Substitutions at the Interface Between a Minibinder and a Bacterioferritin-Associated Ferredoxin

The site studied here sets a mixed chemical problem. Exposed aromatic rings call for nonpolar partners, loops offer backbone groups that need hydrogen bonds, and a largely basic surface, broken by an occasional acid, calls for matching charge. A binder has to meet all three demands at once. The target is a bacterioferritin-associated ferredoxin from Planctomycetota, and proteins of this family are small and carry an iron-sulfur cluster. Every structure and every direction of change described below came from computation, and none was confirmed by measurement.

Target sequence: MDDDQPVCLCFRVSKRKVIQFIKMRRPQAVSQLAECFGAGTGCGWCRPYLQRLYEANQPESVDLPDLQQYSQQREAYRKERDPSGEG

Starting binder, a minibinder of 93 residues: HRVVSPAEFRAMMRRLMEVLKGGDPEWFLPSYPGYNVVRIRLAYDYEERRYVVEFTLRRGSRVRTLMFPVKRYELRDVLRVAREYGDVEVDLQ

Modelled complex:
Amino acid sequence: MDDDQPVCLCFRVSKRKVIQFIKMRRPQAVSQLAECFGAGTGCGWCRPYLQRLYEANQPESVDLPDLQQYSQQREAYRKERDPSGEG
Amino acid sequence: HRVVSPAEFRAMMRRLMEVLKGGDPEWFLPSYPGYNVVRIRLAYDYEERRYVVEFTLRRGSRVRTLMFPVKRYELRDVLRVAREYGDVEVDLQ
Repeated sequence: MDDDQPVCLCFRVSKRKVIQFIKMRRPQAVSQLAECFGAGTGCGWCRPYLQRLYEANQPESVDLPDLQQYSQQREAYRKERDPSGEG
Repeated sequence: HRVVSPAEFRAMMRRLMEVLKGGDPEWFLPSYPGYNVVRIRLAYDYEERRYVVEFTLRRGSRVRTLMFPVKRYELRDVLRVAREYGDVEVDLQ
């Protein structure tokens, strides 16, 4: 995933914005990334990846999936969590 | 210029997430215990080329800022919800 590509697809928050926020603001919990344009407050798909960025000593070096694969996996995730009809 | 209490802040966030089609705010709300909202601003962010709603939070000397992107068609509903709790600065020009 390139730095300008969105790690939070719900609010389209880029990987670079999240990394800059972590370095500049030193959040005390991963959920404080909500202060970064609402990152993580949408469908929840990106939360494990936000955690990896938050925990890393060098967030720039964290290997995230490419955007096409990431988007496809997120759509599968959303369909599982929001099935239509009774179940 | 009324100050939004911590309980009102949590209620406002639950309603705001419904408008923005966000998830459950309980993921982030526990990180902001006892914060008042002292400023609500609805504006266009020229750097990001998107509308944002900004909440300035304060607890004693601690200040934090929540900022959520807002789609153009959500502006009216965001403003309506926020104005039930406090004054909203509108800076869309």

On the target, F11 and F37 supplied the aromatic surface, and the loop from G38 to C43 supplied much of the exposed backbone. K17, R47, R74, R78 and R81 were basic, while E35 lay on a helix beside V30, S31 and A34. The starting binder met this surface with a loop around its residues 20 to 24, a helix carrying W27 and F28, and strands carrying R50, V52 and residues 64 to 69. In each variant below, the substitutions were made on the baseline, meaning the best design up to that point.

1. The first variant combined R50Q, T65Y and P69L. In the baseline, the binder's R50 used its side chain to hydrogen-bond to the backbone of the target's F11 and R12, T65 made only marginal contact with E35, and P69 lay against F11 and F37. The predicted effect was strongly negative, and the baseline was kept. Q50 had no lasting contact with the target, L69 kept F37 but not F11, and Y65 lay against the target's R25. The lost hydrogen bonds of R50 may have contributed, since glutamine is shorter and uncharged, but three changes came together and none can be singled out.

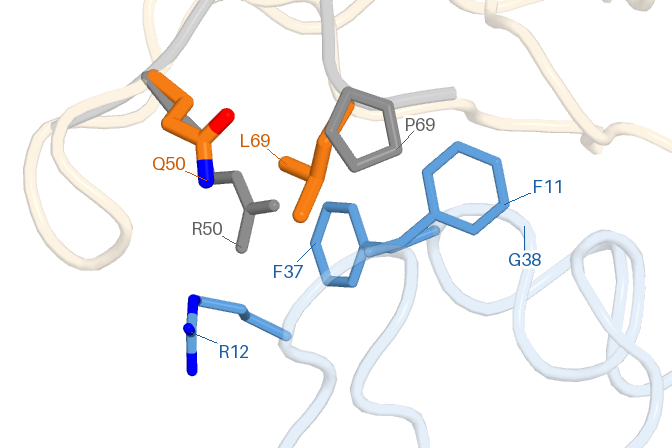
R50Q and P69L in close-up, with the old side chains in gray, the new ones in orange and the target's F11, R12, F37 and G38 in blue. Each close-up shows one of several predicted models, with close polar atoms joined by dashes; the text counts only contacts that most of the models share.

2. Next came R50K alone, at the strand position whose arginine side chain bonded to the backbone of F11 and R12. Lysine keeps the positive charge but has a differently shaped end group. The predicted effect was negative, and the substitution was not carried forward. K50 still hydrogen-bonded to the backbone of F11 and R12, and the binder's D24 gained a salt bridge with the target's R47. The listed contacts therefore do not explain the loss.

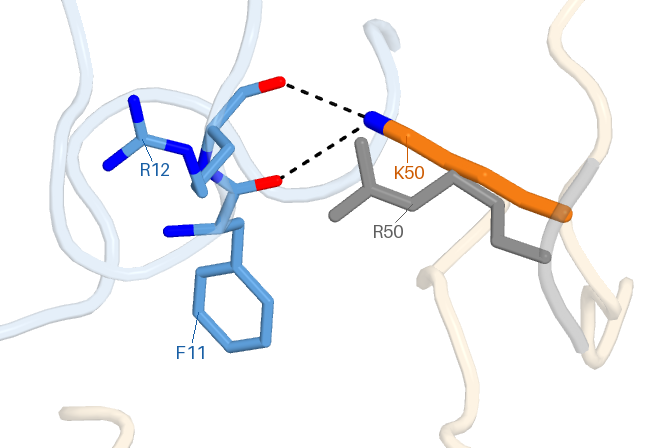
R50K beside the target's F11 and R12.

3. The substitution R72E reversed a charge on the binder's third helix, where R72 had no lasting contact with the target. There was no clear predicted effect in either direction, so the baseline stood. E72 did not touch the target either, and the only new contact was elsewhere, between the binder's W27 and the target's A39. The likely reason is simply that this side chain lay outside the interface.

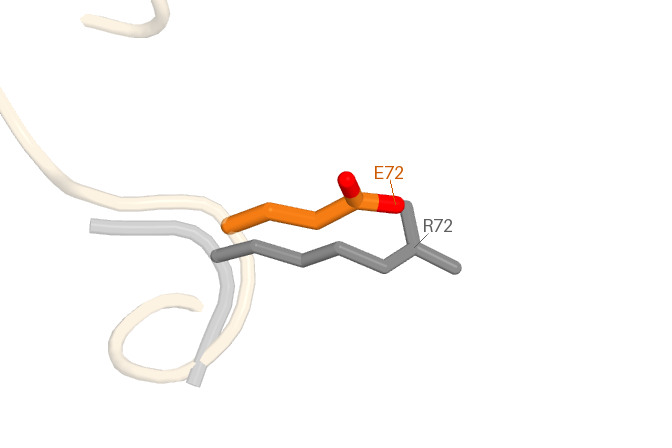
R72E on the binder's third helix, with no target residue close enough to be drawn.

4. This variant joined G22E, G23F and M67R. G22 only grazed F11, T41 and G42. G23 made backbone-to-backbone hydrogen bonds with T41 and G42, and M67 made them with F37 and G38 while its side chain covered F37. The predicted effect was positive, and the three substitutions together became part of the new baseline. E22 lay against C10 and formed salt bridges with R78 and R81, F23 covered T41, and R67 still lay on F37. D24 took over the backbone hydrogen bond with T41 and paired with R47, while L20 lost its contact with F11. An acid facing two arginines is a plausible source of the gain, though the variant does not separate it from the other two changes.

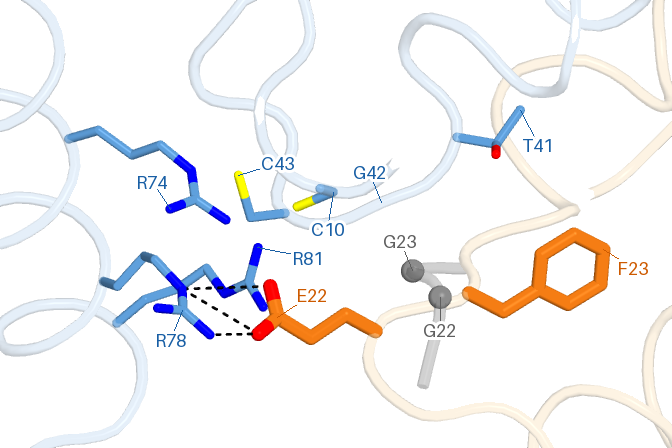
G22E and G23F near the target's C10, T41, G42, C43, R74, R78 and R81.

5. In S31D, an acid replaced the small polar residue on the binder's second helix that hydrogen-bonded to the target's own S31. Little changed in the prediction, and the baseline kept its serine. D31 held the hydrogen bond to the target's S31 and also rested against A29. Both side chains are small and polar, which may be why one could stand in for the other.

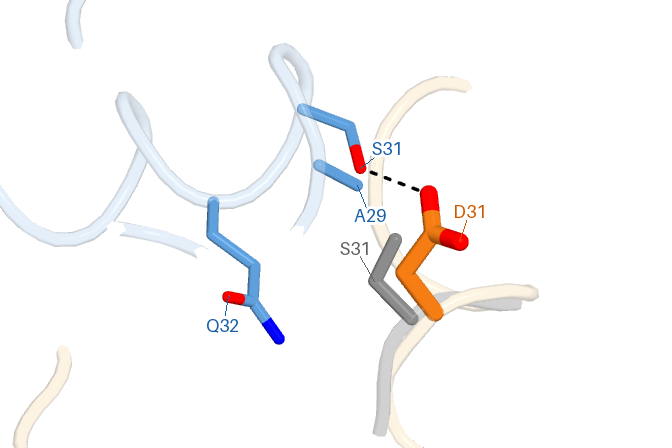
S31D on the binder, facing the target's A29, S31 and Q32.

6. F23L, S31P and F68H were tried together. In the baseline, F23 covered the target's T41, the binder's S31 hydrogen-bonded to the target's S31, and F68 lay against G38. The predicted effect was strongly negative, and none of the three was retained. The modelling did not settle on a reliable arrangement of the two proteins, so no new contacts can be described. Proline often disturbs a helix and is one possible contributor, but the variant cannot separate it from the other two.

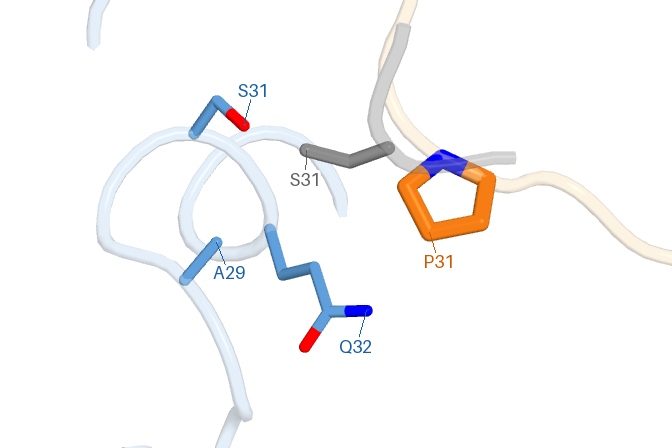
S31P on the binder's second helix, near the target's A29, S31 and Q32.

7. A82L enlarged a nonpolar side chain on the binder's third helix, at a position with no lasting contact with the target. The predicted effect was close to nil, and alanine remained in the baseline. L82 also stayed clear of the target. Elsewhere, E22 gained a side-chain hydrogen bond to the backbone of C43, while V52 lost its contact with F37. Extra bulk away from the interface had nothing on the target to cover.

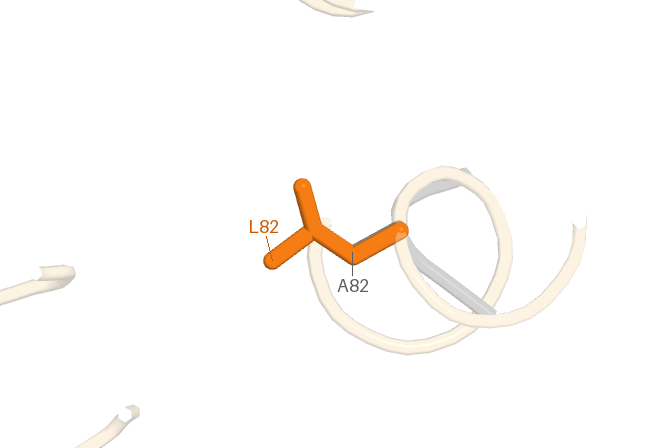
A82L on the binder's third helix, with no target residue near enough to be drawn.

8. The next variant carried F23W, D24E and E48W. F23 covered T41, D24 paired with R47 and shared a backbone hydrogen bond with T41, and E48 formed a salt bridge with K17 while lying against F37. The predicted effect was negative, and the baseline did not change. W23 reached both F11 and T41, E24 paired with R47 and R81, and W48 covered F11 and F37 and hydrogen-bonded to the backbone of F11. Against these gains, E22 lost its salt bridge with R81, and both V52 and R67 came away from F37. Tryptophan cannot replace the negative charge that faced K17, which may have mattered, although the three effects remain entangled.

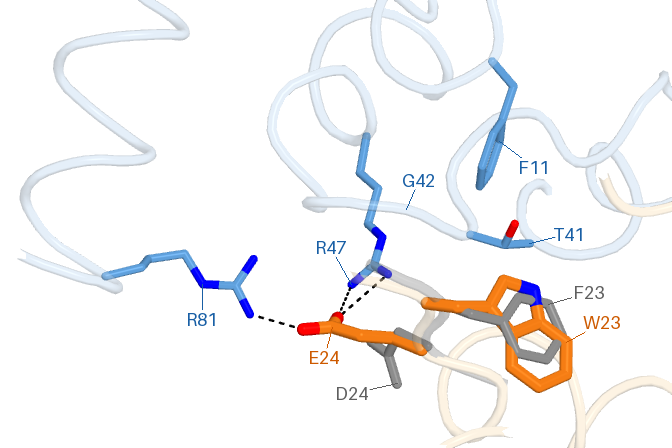
F23W and D24E around the target's F11, T41, G42, R47 and R81.

9. F28I was a single substitution on the binder's second helix, where F28 covered the target's S31, A34 and T41. The predicted effect was strongly negative, so phenylalanine was kept. I28 still touched S31 and A34 but no longer T41, and E22 lost its salt bridge with R81. Isoleucine is nonpolar too, but it is smaller and has no ring, which probably left this patch less well covered.

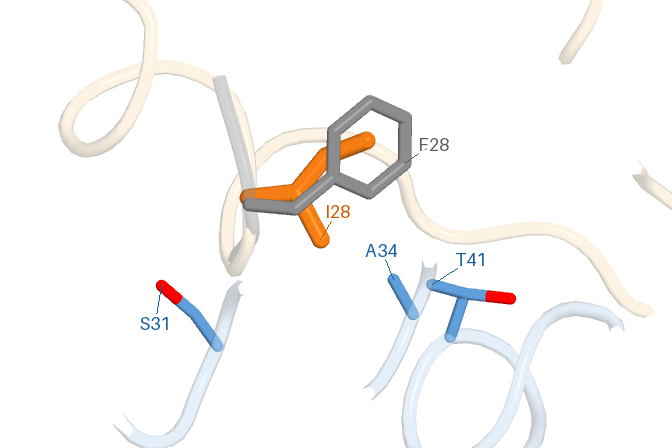
F28I against the target's S31, A34 and T41.

10. Y73R placed a positive charge on the binder's third helix, where Y73 had made no lasting contact with the target. The prediction showed no meaningful shift, and the substitution was not adopted. R73 did not reach the target either, and no other contact was gained or lost. Distance from the interface is the likely explanation.

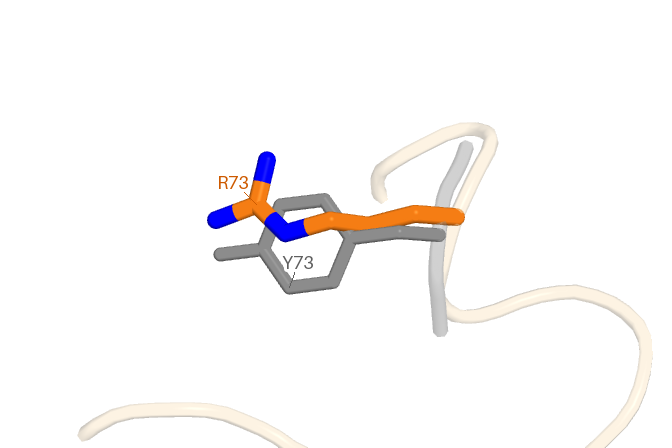
Y73R on the binder's third helix, with no target residue within drawing distance.

11. L20Y changed a loop residue that had covered F11 in the starting design but had no lasting contact with the target in the current baseline. The predicted effect was positive, and Y20 entered the baseline. The new tyrosine lay against F11, F23 now touched F11 as well as T41, and E22 gained contact with C43. Tyrosine is larger than leucine and aromatic, which probably suited it to covering another aromatic ring. As the only substitution made, L20Y accounts for this gain by itself.

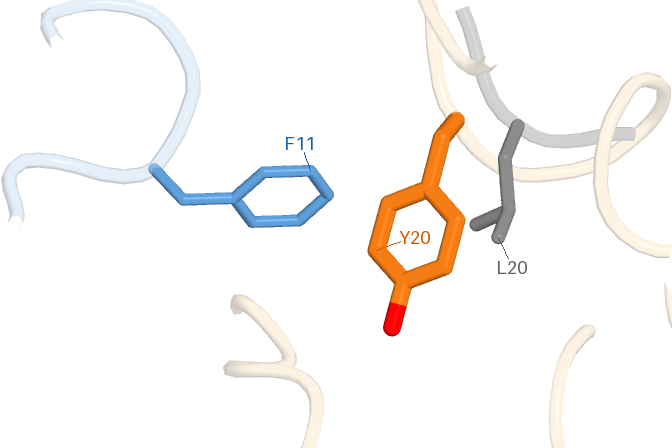
L20Y beside the target's F11.

12. K21T, Y32T and R64E came together. K21 lay against G87 despite having the like-charged R78 nearby, Y32 covered Q32 and E35 and hydrogen-bonded to E35, and R64 formed a salt bridge with E35. The predicted effect was strongly negative, and the baseline was left alone. No dependable placement of the binder emerged, so the new contacts are unknown. R64E would set an acid where a base had faced the target's E35, a likely source of repulsion, but its share of the loss was not isolated.

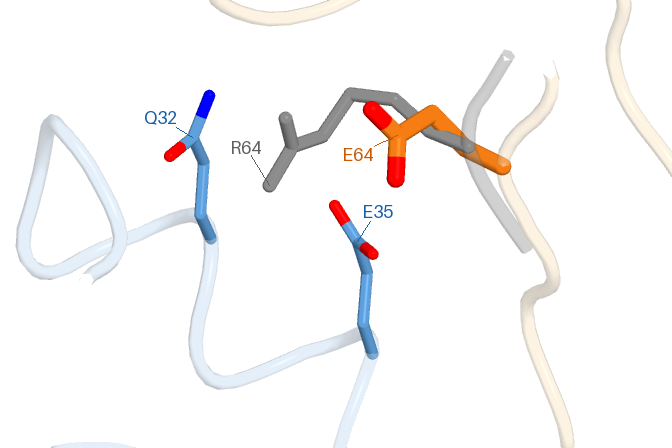
R64E near the target's Q32 and E35.

13. This variant combined K21R, D24S and S31A. K21 touched G87 near R78, D24 paired with R47 and shared a backbone hydrogen bond with T41, and the binder's S31 hydrogen-bonded to the target's S31. Taken together, the changes had no distinct predicted effect, and the baseline remained. R21 still sat near the like-charged R78 but lost G87. S24 kept the backbone bond with T41 and gave up the salt bridge with R47, while its side chain hydrogen-bonded to the backbone of G42. A31 only brushed the target's S31 and Q32. The new polar contact of S24 may have offset the lost charge pair, though small opposing effects could be hidden in the total.

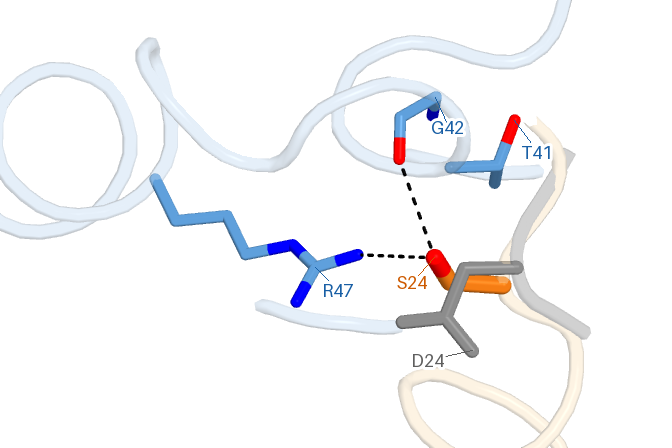
D24S near the target's T41, G42 and R47.

14. R50A removed most of the side chain that hydrogen-bonded to the backbone of F11 and R12. The predicted effect was negative, and arginine stayed in the baseline. A50 had no lasting contact with the target, and no other contact was listed as changed. Alanine's side chain is too short and nonpolar to replace those hydrogen bonds, the most direct explanation for the loss.

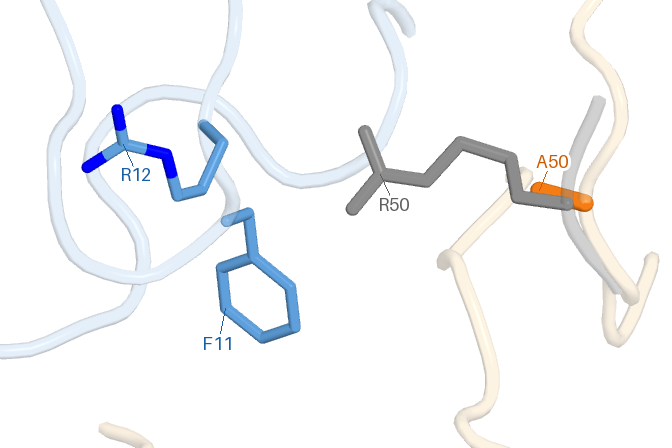
R50A beside the target's F11 and R12.

15. F28W exchanged one aromatic residue for a larger one, at the helix position that covered S31, A34 and T41. The predicted effect was neither clearly positive nor clearly negative, and phenylalanine was kept. W28 covered the same three target residues. The shared contacts and aromatic character probably explain why the two were nearly interchangeable here.

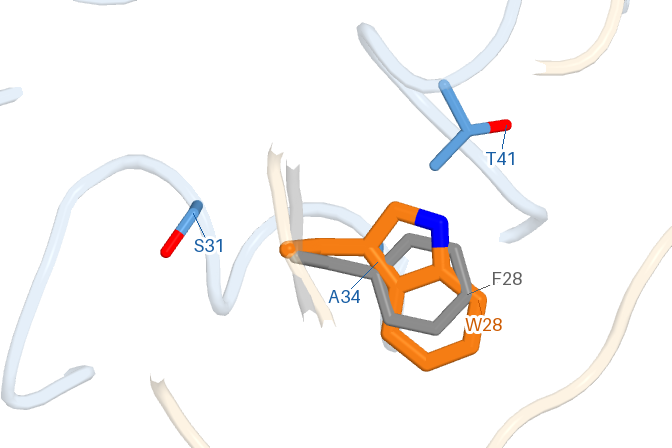
F28W against the target's S31, A34 and T41.

16. Y20F, F23I and E48I were made together. Y20 covered F11, F23 covered F11 and T41, and E48 paired with K17 while lying on F37. The predicted effect was strongly negative, and all three substitutions were set aside. F20 had no lasting contact with the target, I23 only skimmed T41 and G42, and I48 kept F37 without the salt bridge. E47 moved against K17 and R50 against R12, but E22 lost C43. The joint loss of cover on F11 and of a charge pair at K17 is a reasonable explanation, with no way to divide it among the three.

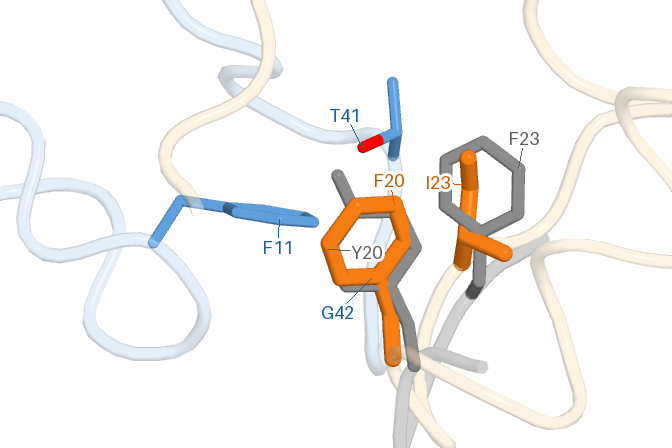
Y20F and F23I near the target's F11, T41 and G42.

17. Here Y20W, S31Y and L66R were combined. Y20 covered F11, the binder's S31 hydrogen-bonded to the target's S31, and L66 lay on A34 and E35. The predicted effect was strongly negative, and the baseline was retained. The model gave no trustworthy position for the binder, so the new side chains cannot be assigned contacts. One possibility is that a charged arginine suited nonpolar A34 less well than leucine did, but the other two changes are equally open to suspicion.

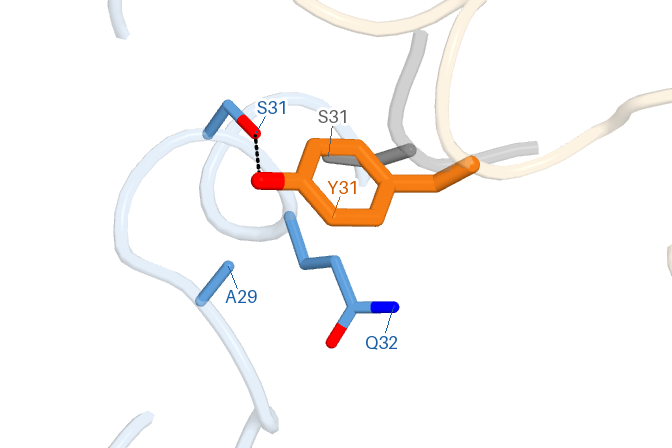
S31Y on the binder, near the target's A29, S31 and Q32.

18. E48R reversed the charge of the loop residue that formed a salt bridge with the target's K17 and lay against F37. The predicted effect was negative, and glutamate held its place. R48 still lay on F37 but now sat near the like-charged K17, while W27 gained contact with A39. Repulsion in place of attraction at K17 is the likely reason.

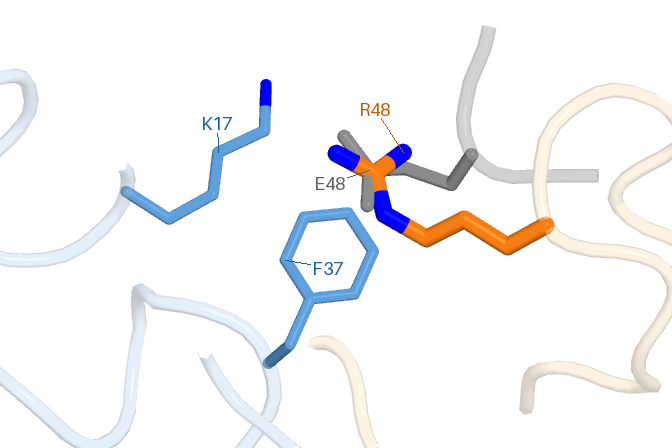
E48R near the target's K17 and F37.

19. The variant with Y20I, Y32R and R50W altered three contact residues. Y20 covered F11, Y32 covered Q32 and E35 and hydrogen-bonded to E35, and R50 hydrogen-bonded to the backbone of F11 and R12. The predicted effect was strongly negative, and the baseline was unchanged. The whole binder shifted on the target. I20 had no lasting contact, R32 hydrogen-bonded to the backbone of the target's R25 but lay near its like charge, and W50 covered C10, F11, G42 and C43. E22 also lost G42 and C43. Tryptophan offered more nonpolar cover but not the charged group of arginine, which may have contributed alongside the other two changes.

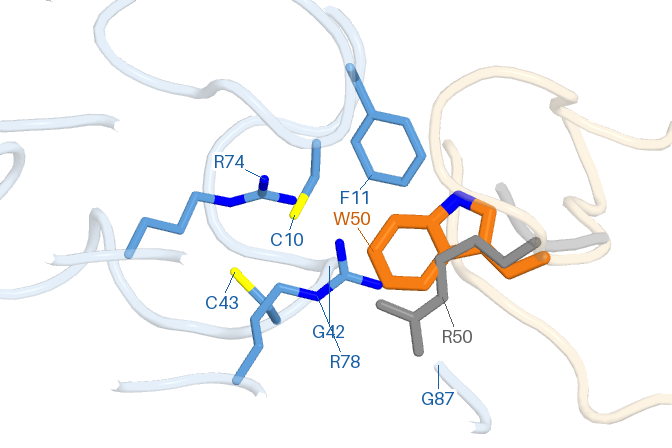
R50W near the target's C10, F11, G42, C43, R74, R78 and G87, with the old binder laid onto the new pose.

The best design overall was the baseline set by the L20Y variant, which carried L20Y, G22E, G23F and M67R relative to the start. Its combined predicted effect against the starting design was strongly positive, and its modelled interface was confident.

Final design: HRVVSPAEFRAMMRRLMEVYKEFDPEWFLPSYPGYNVVRIRLAYDYEERRYVVEFTLRRGSRVRTLRFPVKRYELRDVLRVAREYGDVEVDLQ

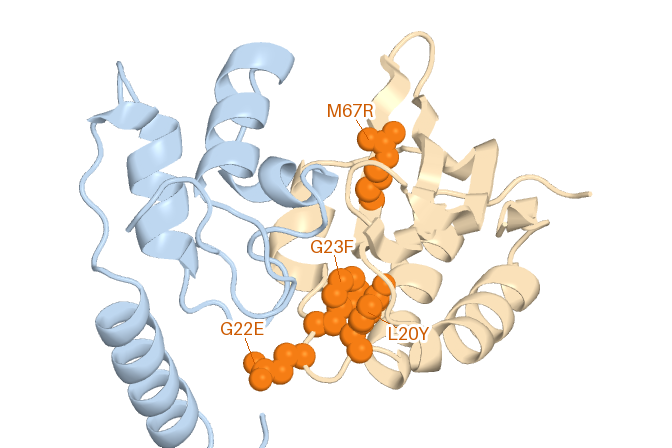
The whole final complex, with the target in pale blue, the binder in pale orange and the side chains that differ from the start as orange spheres.

For this target, the predictions favored a binder that covers the aromatic surface, bonds to the loop backbone and places acids against the basic residues. The clearest evidence comes from single substitutions. At position 20, tyrosine over F11 was favored over leucine; phenylalanine, tryptophan and isoleucine appeared there only in strongly negative combinations, so their own effects are unknown. Position 28 called for a large aromatic side chain over S31, A34 and T41, with phenylalanine and tryptophan about equal and isoleucine much worse. Position 50 favored arginine. Alanine lost the hydrogen bonds to F11 and R12, and even lysine, which kept them, was predicted to be worse. At position 48, the predictions favored an acid facing K17 over a base.

Other lessons are less certain. Glutamate at 22, near R78 and R81, and phenylalanine at 23, over T41 and later F11, arrived together with arginine at 67, so their separate value is unproven. Y32 and R64, which met E35, and L66, which covered A34 and E35, were changed only in strongly negative combinations; keeping them is prudent rather than proven. The binder's S31 accepted aspartate without a clear change, and alanine was tolerated there within a neutral combination, so its hydrogen bond seems not to be critical. Positions 72, 73 and 82 did not touch the target, and the changes tried there had little predicted effect.

What the predictions advise against is putting a base beside K17, trading the aromatic residue at 28 for a smaller nonpolar one, or giving up the arginine at 50. They also warn against judging a variant by one new contact: the salt bridge between D24 and R47 appeared in variants with negative as well as positive predicted effects.